Mutations in a nanobody designed against a LytTR family protein

The target is the LytTR family DNA-binding domain-containing protein from Fructilactobacillus sanfranciscensis.

Target sequence: MLFLPQIVRFYTENGAVICETDNQHHYRIKERIYFLHNQLPKEMFLQISSAEIVNINKIDYFSLSKAGRYQINLTNGTLTYVSRRFVKTIKEDLS

Starting nanobody binder, numbered sequentially like the target: QVQLQESGGGLVQPGGSLRLSCAASGSIIEINHVGWYRQAPGKQREPVAISLTERLLLYAEPVKGRFTISRDNAQNKVYLQMNSLKPEDTAVYYCWLRDDDTEDDSWGQGTQVTVSS

Predicted structure:
Amino acid sequence: MLFLPQIVRFYTENGAVICETDNQHHYRIKERIYFLHNQLPKEMFLQISSAEIVNINKIDYFSLSKAGRYQINLTNGTLTYVSRRFVKTIKEDLS
Amino acid sequence: QVQLQESGGGLVQPGGSLRLSCAASGSIIEINHVGWYRQAPGKQREPVAISLTERLLLYAEPVKGRFTISRDNAQNKVYLQMNSLKPEDTAVYYCWLRDDDTEDDSWGQGTQVTVSS
């Protein structure tokens, strides 16, 4: 069992859901992204695309790409992007 | 038409603090993206801090750990607390609102922040 505050994100790779931690360990999770989205504490984890959930407390900084996407750097050095469609989903999760 | 009005700019010494305020009318900040951009002389306007939701707050690398964006949804205001200011932070700071549905951007008139000995 993984300790939630150590988790940076959950993402999909080659059909598997991967849990990534602060120290860049990667664990395969049997659960799907949609199930994790429904079960994880919403004050800590937000779904940012169909394939990815991030820990809000592990966002380091952002930049705006030339295409206007929000590029997010996580505290462990991982780079990802917020899908515009999922900004509305994030809002529903936090209300 | 959305109207954004900034206040709180000024002259401050390096290491000092300022708090910028933006009052919005014609749109509700709670349901939209809000934030702050800045533009220094001879440079392009750049994002500083963006509040996508009340809890999803994004900061540009040069200001992370020093600036804090916040909202007051009841008064329809957004703030930028600027600590540990550096000469590099000298710029005109613009309040920004993006309508979540239409993706239309609205900008304030700007407020000057000058960090100088």

All structures and effects are computed predictions, and none has been confirmed by experiment.

Trial 1 makes L52F in the binder's CDR2, where leucine packs against target Y70. For predicted binding, L52F is strongly detrimental, and the starting sequence remains the working design. The phenylalanine keeps Y70 and also reaches target V87, so the added contact does not help. An aromatic ring may be too bulky here.

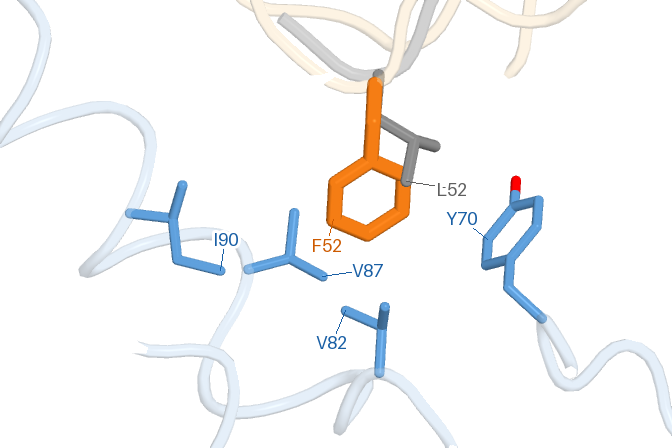
L52F near target Y70, V82, V87 and I90, with the old side chain gray, the new one orange and the target's residues blue. Only one of the repeated predictions is pictured each time, with dashes for its possible hydrogen bonds; the text follows the consensus of the predictions, so the two can differ.

Trial 2 replaces the same leucine, beside target Y70, with tyrosine. Taken alone, the L52Y variant is predicted to bind far less tightly than the working design and is dropped. No reliable pose emerges, but two losses with aromatic rings suggest that the site suits a compact aliphatic side chain.

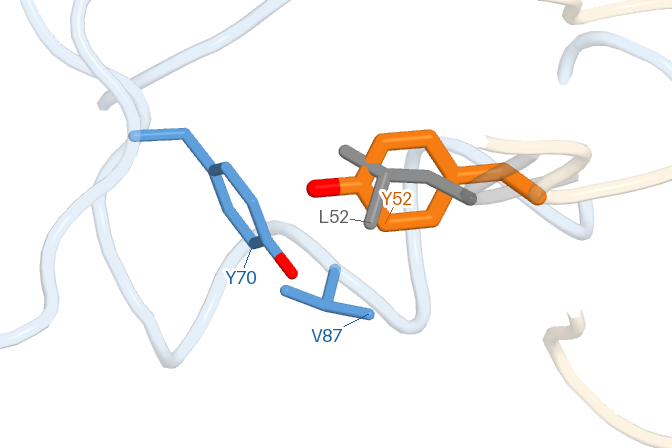
L52Y with target Y70 and V87.

Trial 3 combines L58S/Y59W/R98S/D100N. In CDR2, L58 packs against target F62, Y70 and I72, and Y59 forms a backbone-to-backbone hydrogen bond with F62. In CDR3, R98 grazes target Y70, while D100 makes a backbone hydrogen bond to target R84 and lies against K88. With these mutations the binder is expected to bind much worse, and they are discarded. The pose is uncertain. Losing the leucine's hydrophobic packing is a plausible cause, though the four effects cannot be separated.

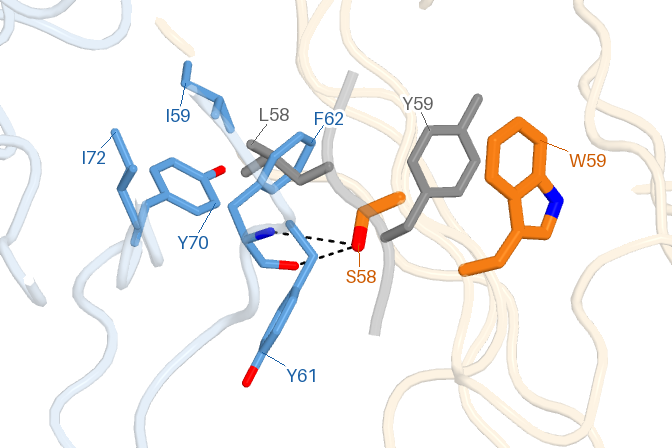
L58S and Y59W with target I59, Y61, F62, Y70 and I72.

Trial 4 tests N32Y in CDR1, where asparagine only brushes target K91. Compared with the working design, its predicted binding is about equivalent, and it is not adopted. The tyrosine makes no lasting contact with the target, which probably explains why so large a side chain is tolerated.

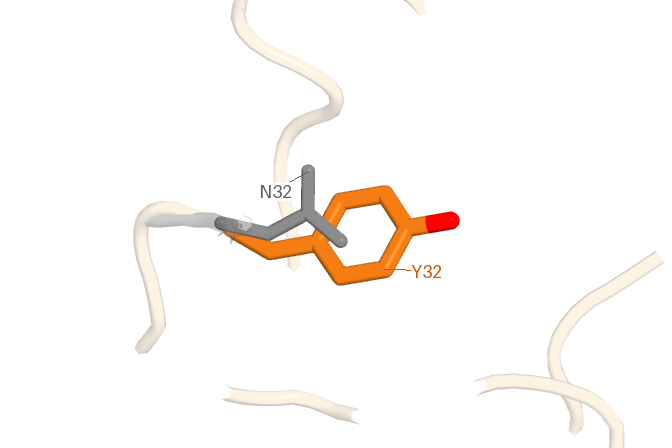
N32Y, with the old binder laid onto the new pose and no target residue near enough to draw.

Trial 5 introduces H33F at a CDR1 histidine that rests on V87, in a target helix. As far as predicted binding goes, H33F is highly detrimental and is rejected. The complex has no dependable pose. Phenylalanine is somewhat larger than histidine and cannot hydrogen bond through its side chain, and either difference could matter here.

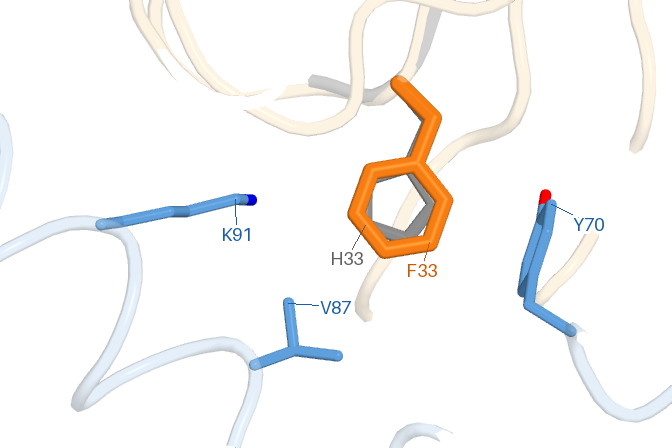
H33F with target Y70, V87 and K91.

Trial 6 makes I31L in CDR1. The isoleucine packs against target K91 and hydrogen bonds to it through the backbone. On its own, the variant is predicted to bind about as tightly as the working design, which stays unchanged. L31 has no stable contact, and the pose shifts. Binder H33 takes over the packing and hydrogen bonding to K91, which may offset lost contacts with target F62 and I72.

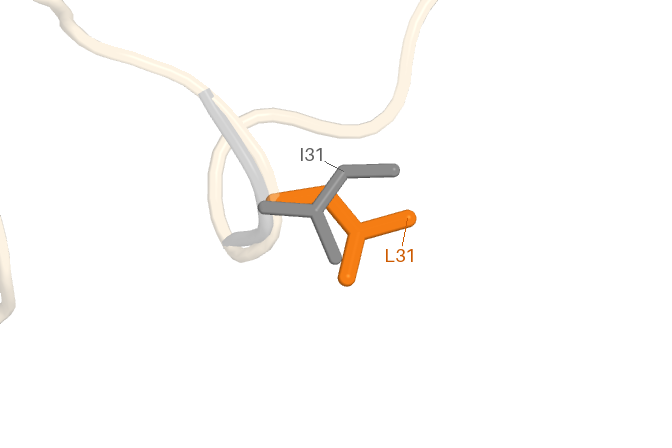
I31L, with the old binder laid onto the new pose and no target residue within drawing range.

Trial 7 combines I50L/L58Y/Y59T/R98G. Binder I50, in CDR2, and L58 both pack against target F62 and Y70, with L58 also reaching I72. Y59 pairs with the F62 backbone, and R98 lightly touches Y70. Given this set, the binder is predicted to bind much worse, so it is set aside. No pose can be assigned with confidence. Reshaping two side chains on one hydrophobic patch may spoil the fit, but no mutation is isolated.

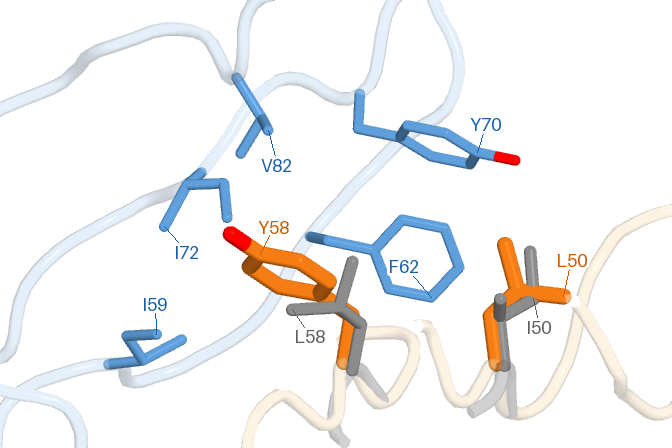
L58Y and I50L, laid onto the earlier pose, with target I59, F62, Y70, I72 and V82.

Trial 8 changes only the leucine that contacts target F62, Y70 and I72, making L58V. Against the working design, its computed binding is far worse, and leucine stays. There is no trustworthy pose. Valine is hydrophobic but shorter and branched next to the backbone, so hydrophobicity alone appears insufficient. Sensitivity at this position could account for trials 3 and 7 as well.

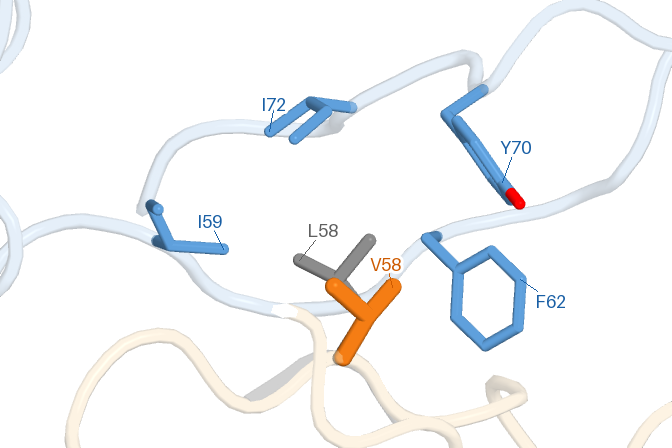
L58V, laid onto the earlier pose, with target I59, F62, Y70 and I72.

Trial 9 makes N32M/I50L/L58Q/W96I. Binder N32 grazes target K91, W96 in CDR3 grazes Y70, and I50 and L58 cover the patch around F62 and Y70. In terms of predicted binding, the set is strongly detrimental and is not kept. The pose is again unresolved. A polar glutamine on the hydrophobic patch is one likely liability, although the other mutations may contribute.

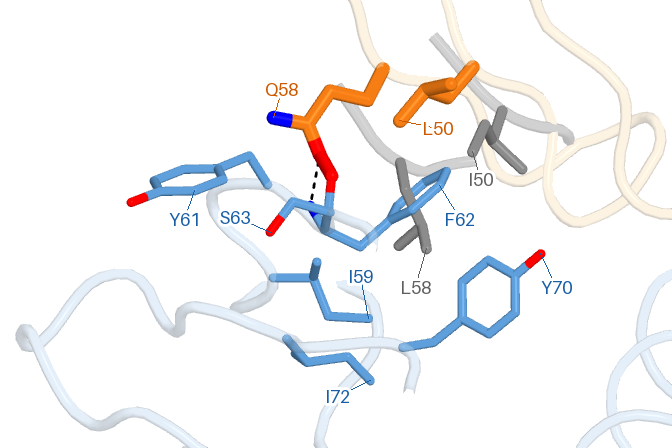
L58Q and I50L with target I59, Y61, F62, S63, Y70 and I72.

Trial 10 tests I50D, placing a charge where isoleucine packs against target F62 and Y70. By itself, the variant is expected to bind about as tightly as the working design, and I50 is retained. In a shifted pose, the aspartate lies against target L64 and Y70 and hydrogen bonds to Y70. That bond may compensate for lost packing, since tyrosine offers a polar partner as well as a ring.

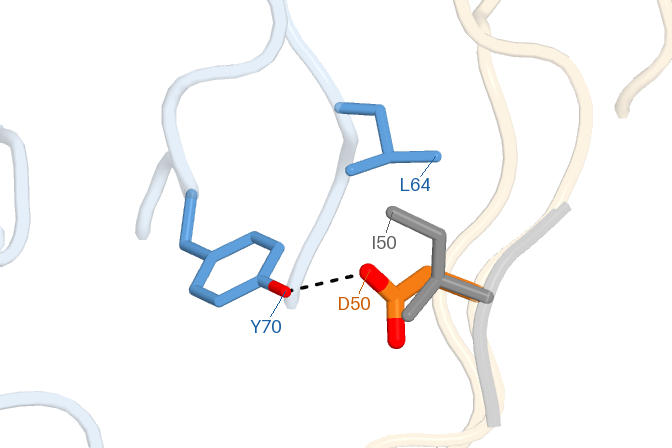
I50D with target L64 and Y70, the old binder laid onto the new pose.

Trial 11 combines T53I/R55L/L58P/D101T. In CDR2, T53 packs against target K91, R55 hydrogen bonds to the target K42 backbone and touches L94, and L58 sits on F62, Y70 and I72. D101 in CDR3 forms a salt bridge with target K88. If the binder carries these mutations, its predicted binding is much worse, and none is carried forward. No credible pose results. Two polar interactions are removed, and proline may distort the backbone beside binder Y59, so several causes are possible.

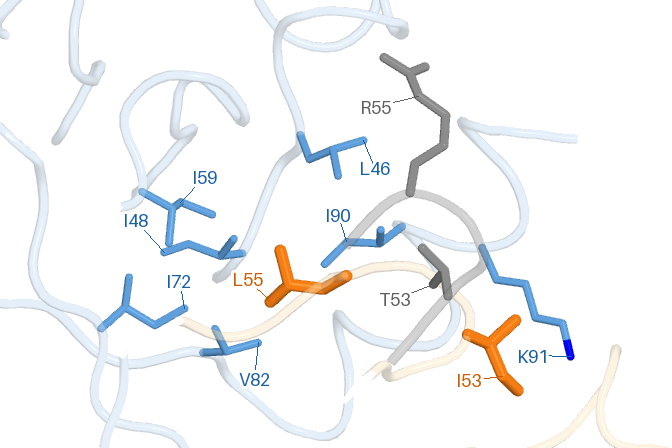
R55L and T53I, laid onto the earlier pose, with target residues including L46, I48, I90 and K91.

Trial 12 makes E30S/H33T/L57P/E103L. In CDR1, E30 skims target K91 and H33 rests on V87. L57 in CDR2 has no regular contact, and E103 in CDR3 packs and forms a salt bridge with target R84. Relative to the working design, the variant's predicted binding is better, and it becomes the new working design.

T33 now hydrogen bonds to target K91, L103 packs against R84 without the salt bridge, and S30 and P57 make no consistent contact. Binder L56 gains target L94, while L58 gains target I59 and loses Y70. The new hydrogen bond may help, and proline may stiffen CDR2, but no single mutation can be credited.

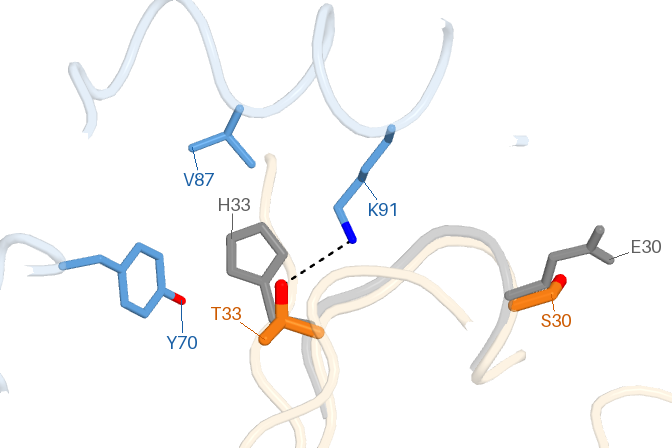
H33T and E30S with target Y70, V87 and K91.

Trial 13 makes I28T/S30E/I31G/T33L in CDR1. Binder I28 and S30 have no persistent contacts, I31 now only grazes target K91, and T33 hydrogen bonds to it. For predicted binding, the set is detrimental and is dropped. T28 and E30 stay out of steady contact, G31 forms a backbone hydrogen bond to K91, and L33 only brushes target Y70, V87 and K91. Together with H33F, this suggests that position 33 prefers a polar side chain, though T33L is not tested alone.

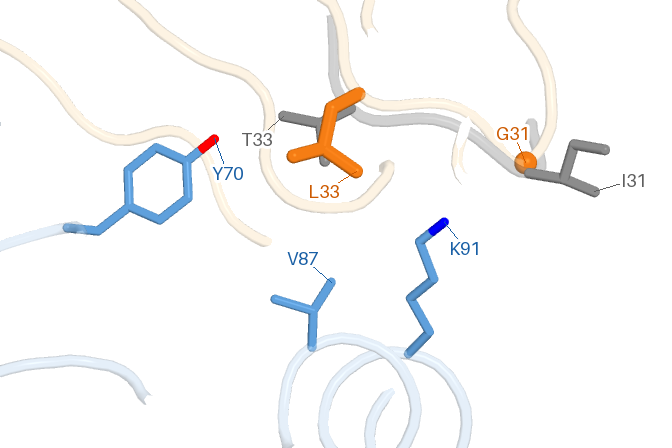
T33L and I31G with target Y70, V87 and K91.

Trial 14 tests L56Y in CDR2, where leucine packs against target L46 and L94. Taken alone, the variant is predicted to bind far less tightly than the working design and is rejected. The tyrosine contacts target L46 and I56 and hydrogen bonds to the K42 backbone, but no longer packs on L94. The new bond apparently cannot make up for a poorer fit among aliphatic side chains.

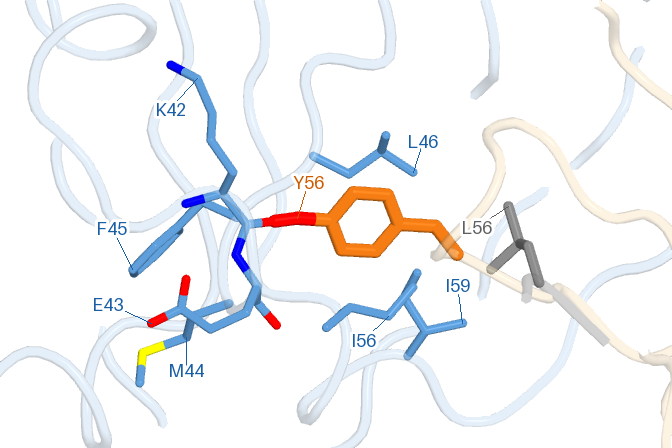
L56Y with target residues including K42, E43, L46, I56 and I59.

Trial 15 combines I31L/L58P/D100G/D101N. Binder I31 grazes target K91, and L58 packs against target I59 and F62. D100 touches target V87 and forms a salt bridge with K91, while D101 forms one with K88. With this set the binder is expected to bind much worse, and the working design stands. The pose cannot be established. Since I31L was neutral earlier, the likelier causes are the loss of L58 and of two negative charges facing target lysines.

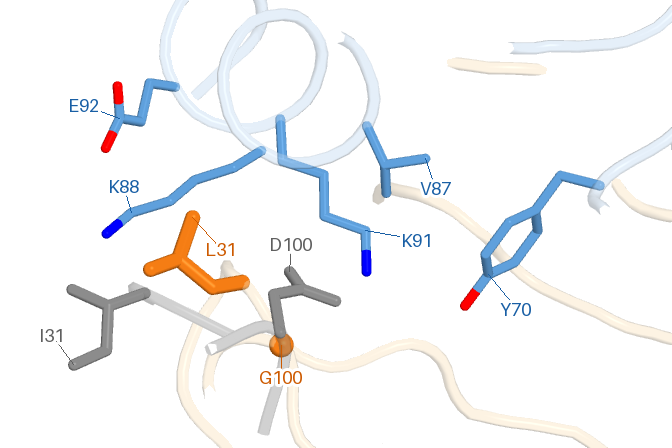
D100G and I31L with target Y70, V87, K88, K91 and E92.

Trial 16 makes L58I, exchanging the leucine on target I59 and F62 for its isomer. Measured against the working design by prediction, its binding is far worse, and it is discarded. The pose shifts, placing isoleucine against target F62, S63, L64 and Y70. Binder P47 and I50 lose F62, and binder L56 loses target L94. Because the two side chains are the same size, the site seems to require leucine's particular shape.

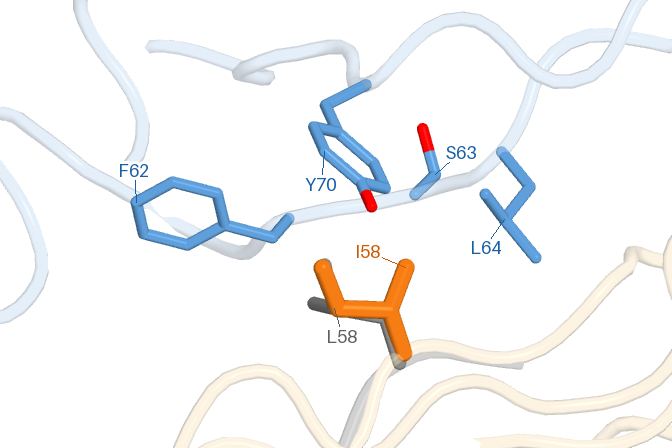
L58I with target F62, S63, L64 and Y70, the old binder laid onto the new pose.

Trial 17 introduces L56M at the leucine that contacts target L46 and L94. As far as predicted binding goes, L56M is detrimental and is not kept. Methionine packs against target L46, I56 and I90 but gives up L94. Its flexible hydrophobic chain probably fits better than tyrosine, which would explain the smaller loss, yet less snugly than leucine.

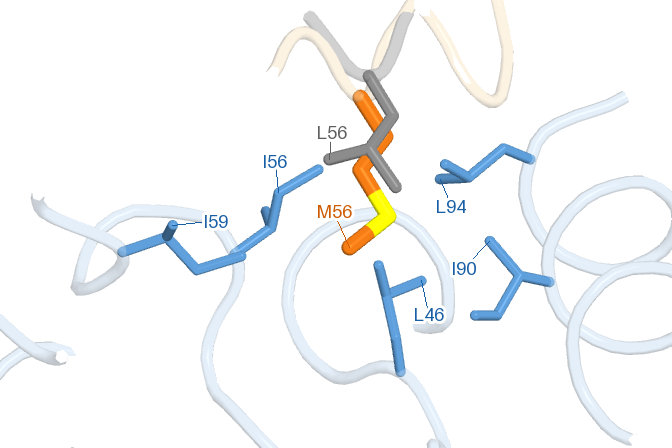
L56M with target L46, I56, I59, I90 and L94.

Trial 18 makes R98E in CDR3, where arginine only lightly touches target G68 and Y70. On its own, the variant is predicted to bind more tightly and becomes the working design. E98 forms a salt bridge with target R84, binder D100 gains one with K88, and binder K64 packs against target Y61. Reversing the charge likely suits this positively charged helix, and it gives R84 an acidic partner again after E103L.

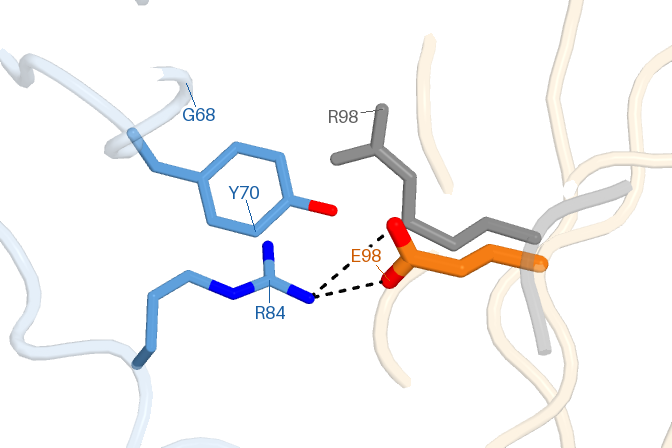
R98E with target G68, Y70 and R84.

Trial 19 tests L56S, at a leucine now packed against target L46, I56 and L94. Given L56S, the binder is predicted to bind much worse, so leucine is retained. No reliable pose is found. Serine is presumably too small and polar to fill this hydrophobic site.

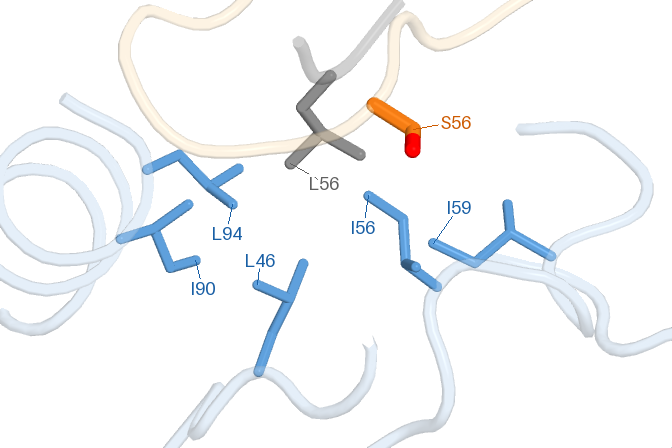
L56S, laid onto the earlier pose, with target L46, I56, I59, I90 and L94.

The best design overall carries E30S/H33T/L57P/R98E/E103L, from trials 12 and 18. It is predicted to bind far better than the starting design, and its interface is modelled with confidence.

Final sequence: QVQLQESGGGLVQPGGSLRLSCAASGSIISINTVGWYRQAPGKQREPVAISLTERLPLYAEPVKGRFTISRDNAQNKVYLQMNSLKPEDTAVYYCWLEDDDTLDDSWGQGTQVTVSS

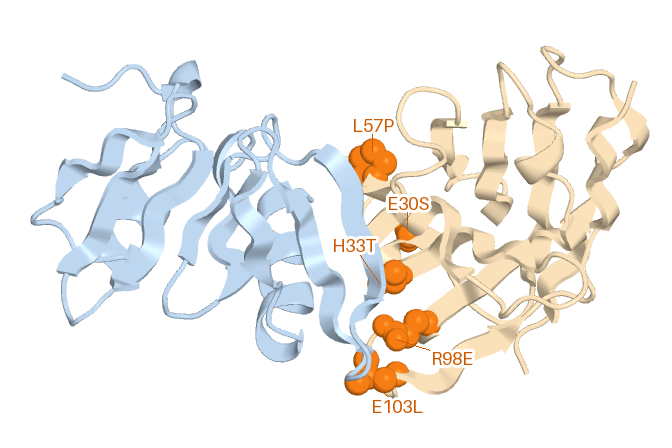
The whole final complex, with the target pale blue, the binder pale orange and side chains that differ from the start as orange spheres.

The predictions favor a binder with closely fitted aliphatic side chains in CDR2: L58 on target I59 and F62, L56 on target L46, I56 and L94, and L52 on target Y70. Binder I50 also packs on F62 and Y70, though aspartate is tolerated there. Around this core, binder Y59 pairs with the target F62 backbone, framework Y37 and P47 cover target L64, and framework K64 forms a salt bridge with target D60.

At the target's basic helix, the predictions favor acidic CDR3 residues, with E98 facing R84, D100 facing K88 and K91, and D101 facing K88. A small polar residue such as T33 also appears to suit target K91, while binder positions 31 and 32 allow some variation. The changes to avoid are aromatic rings at binder positions 52 and 56, phenylalanine at 33, arginine in place of E98, and replacement of L56 or L58, where even similar hydrophobic residues weaken predicted binding.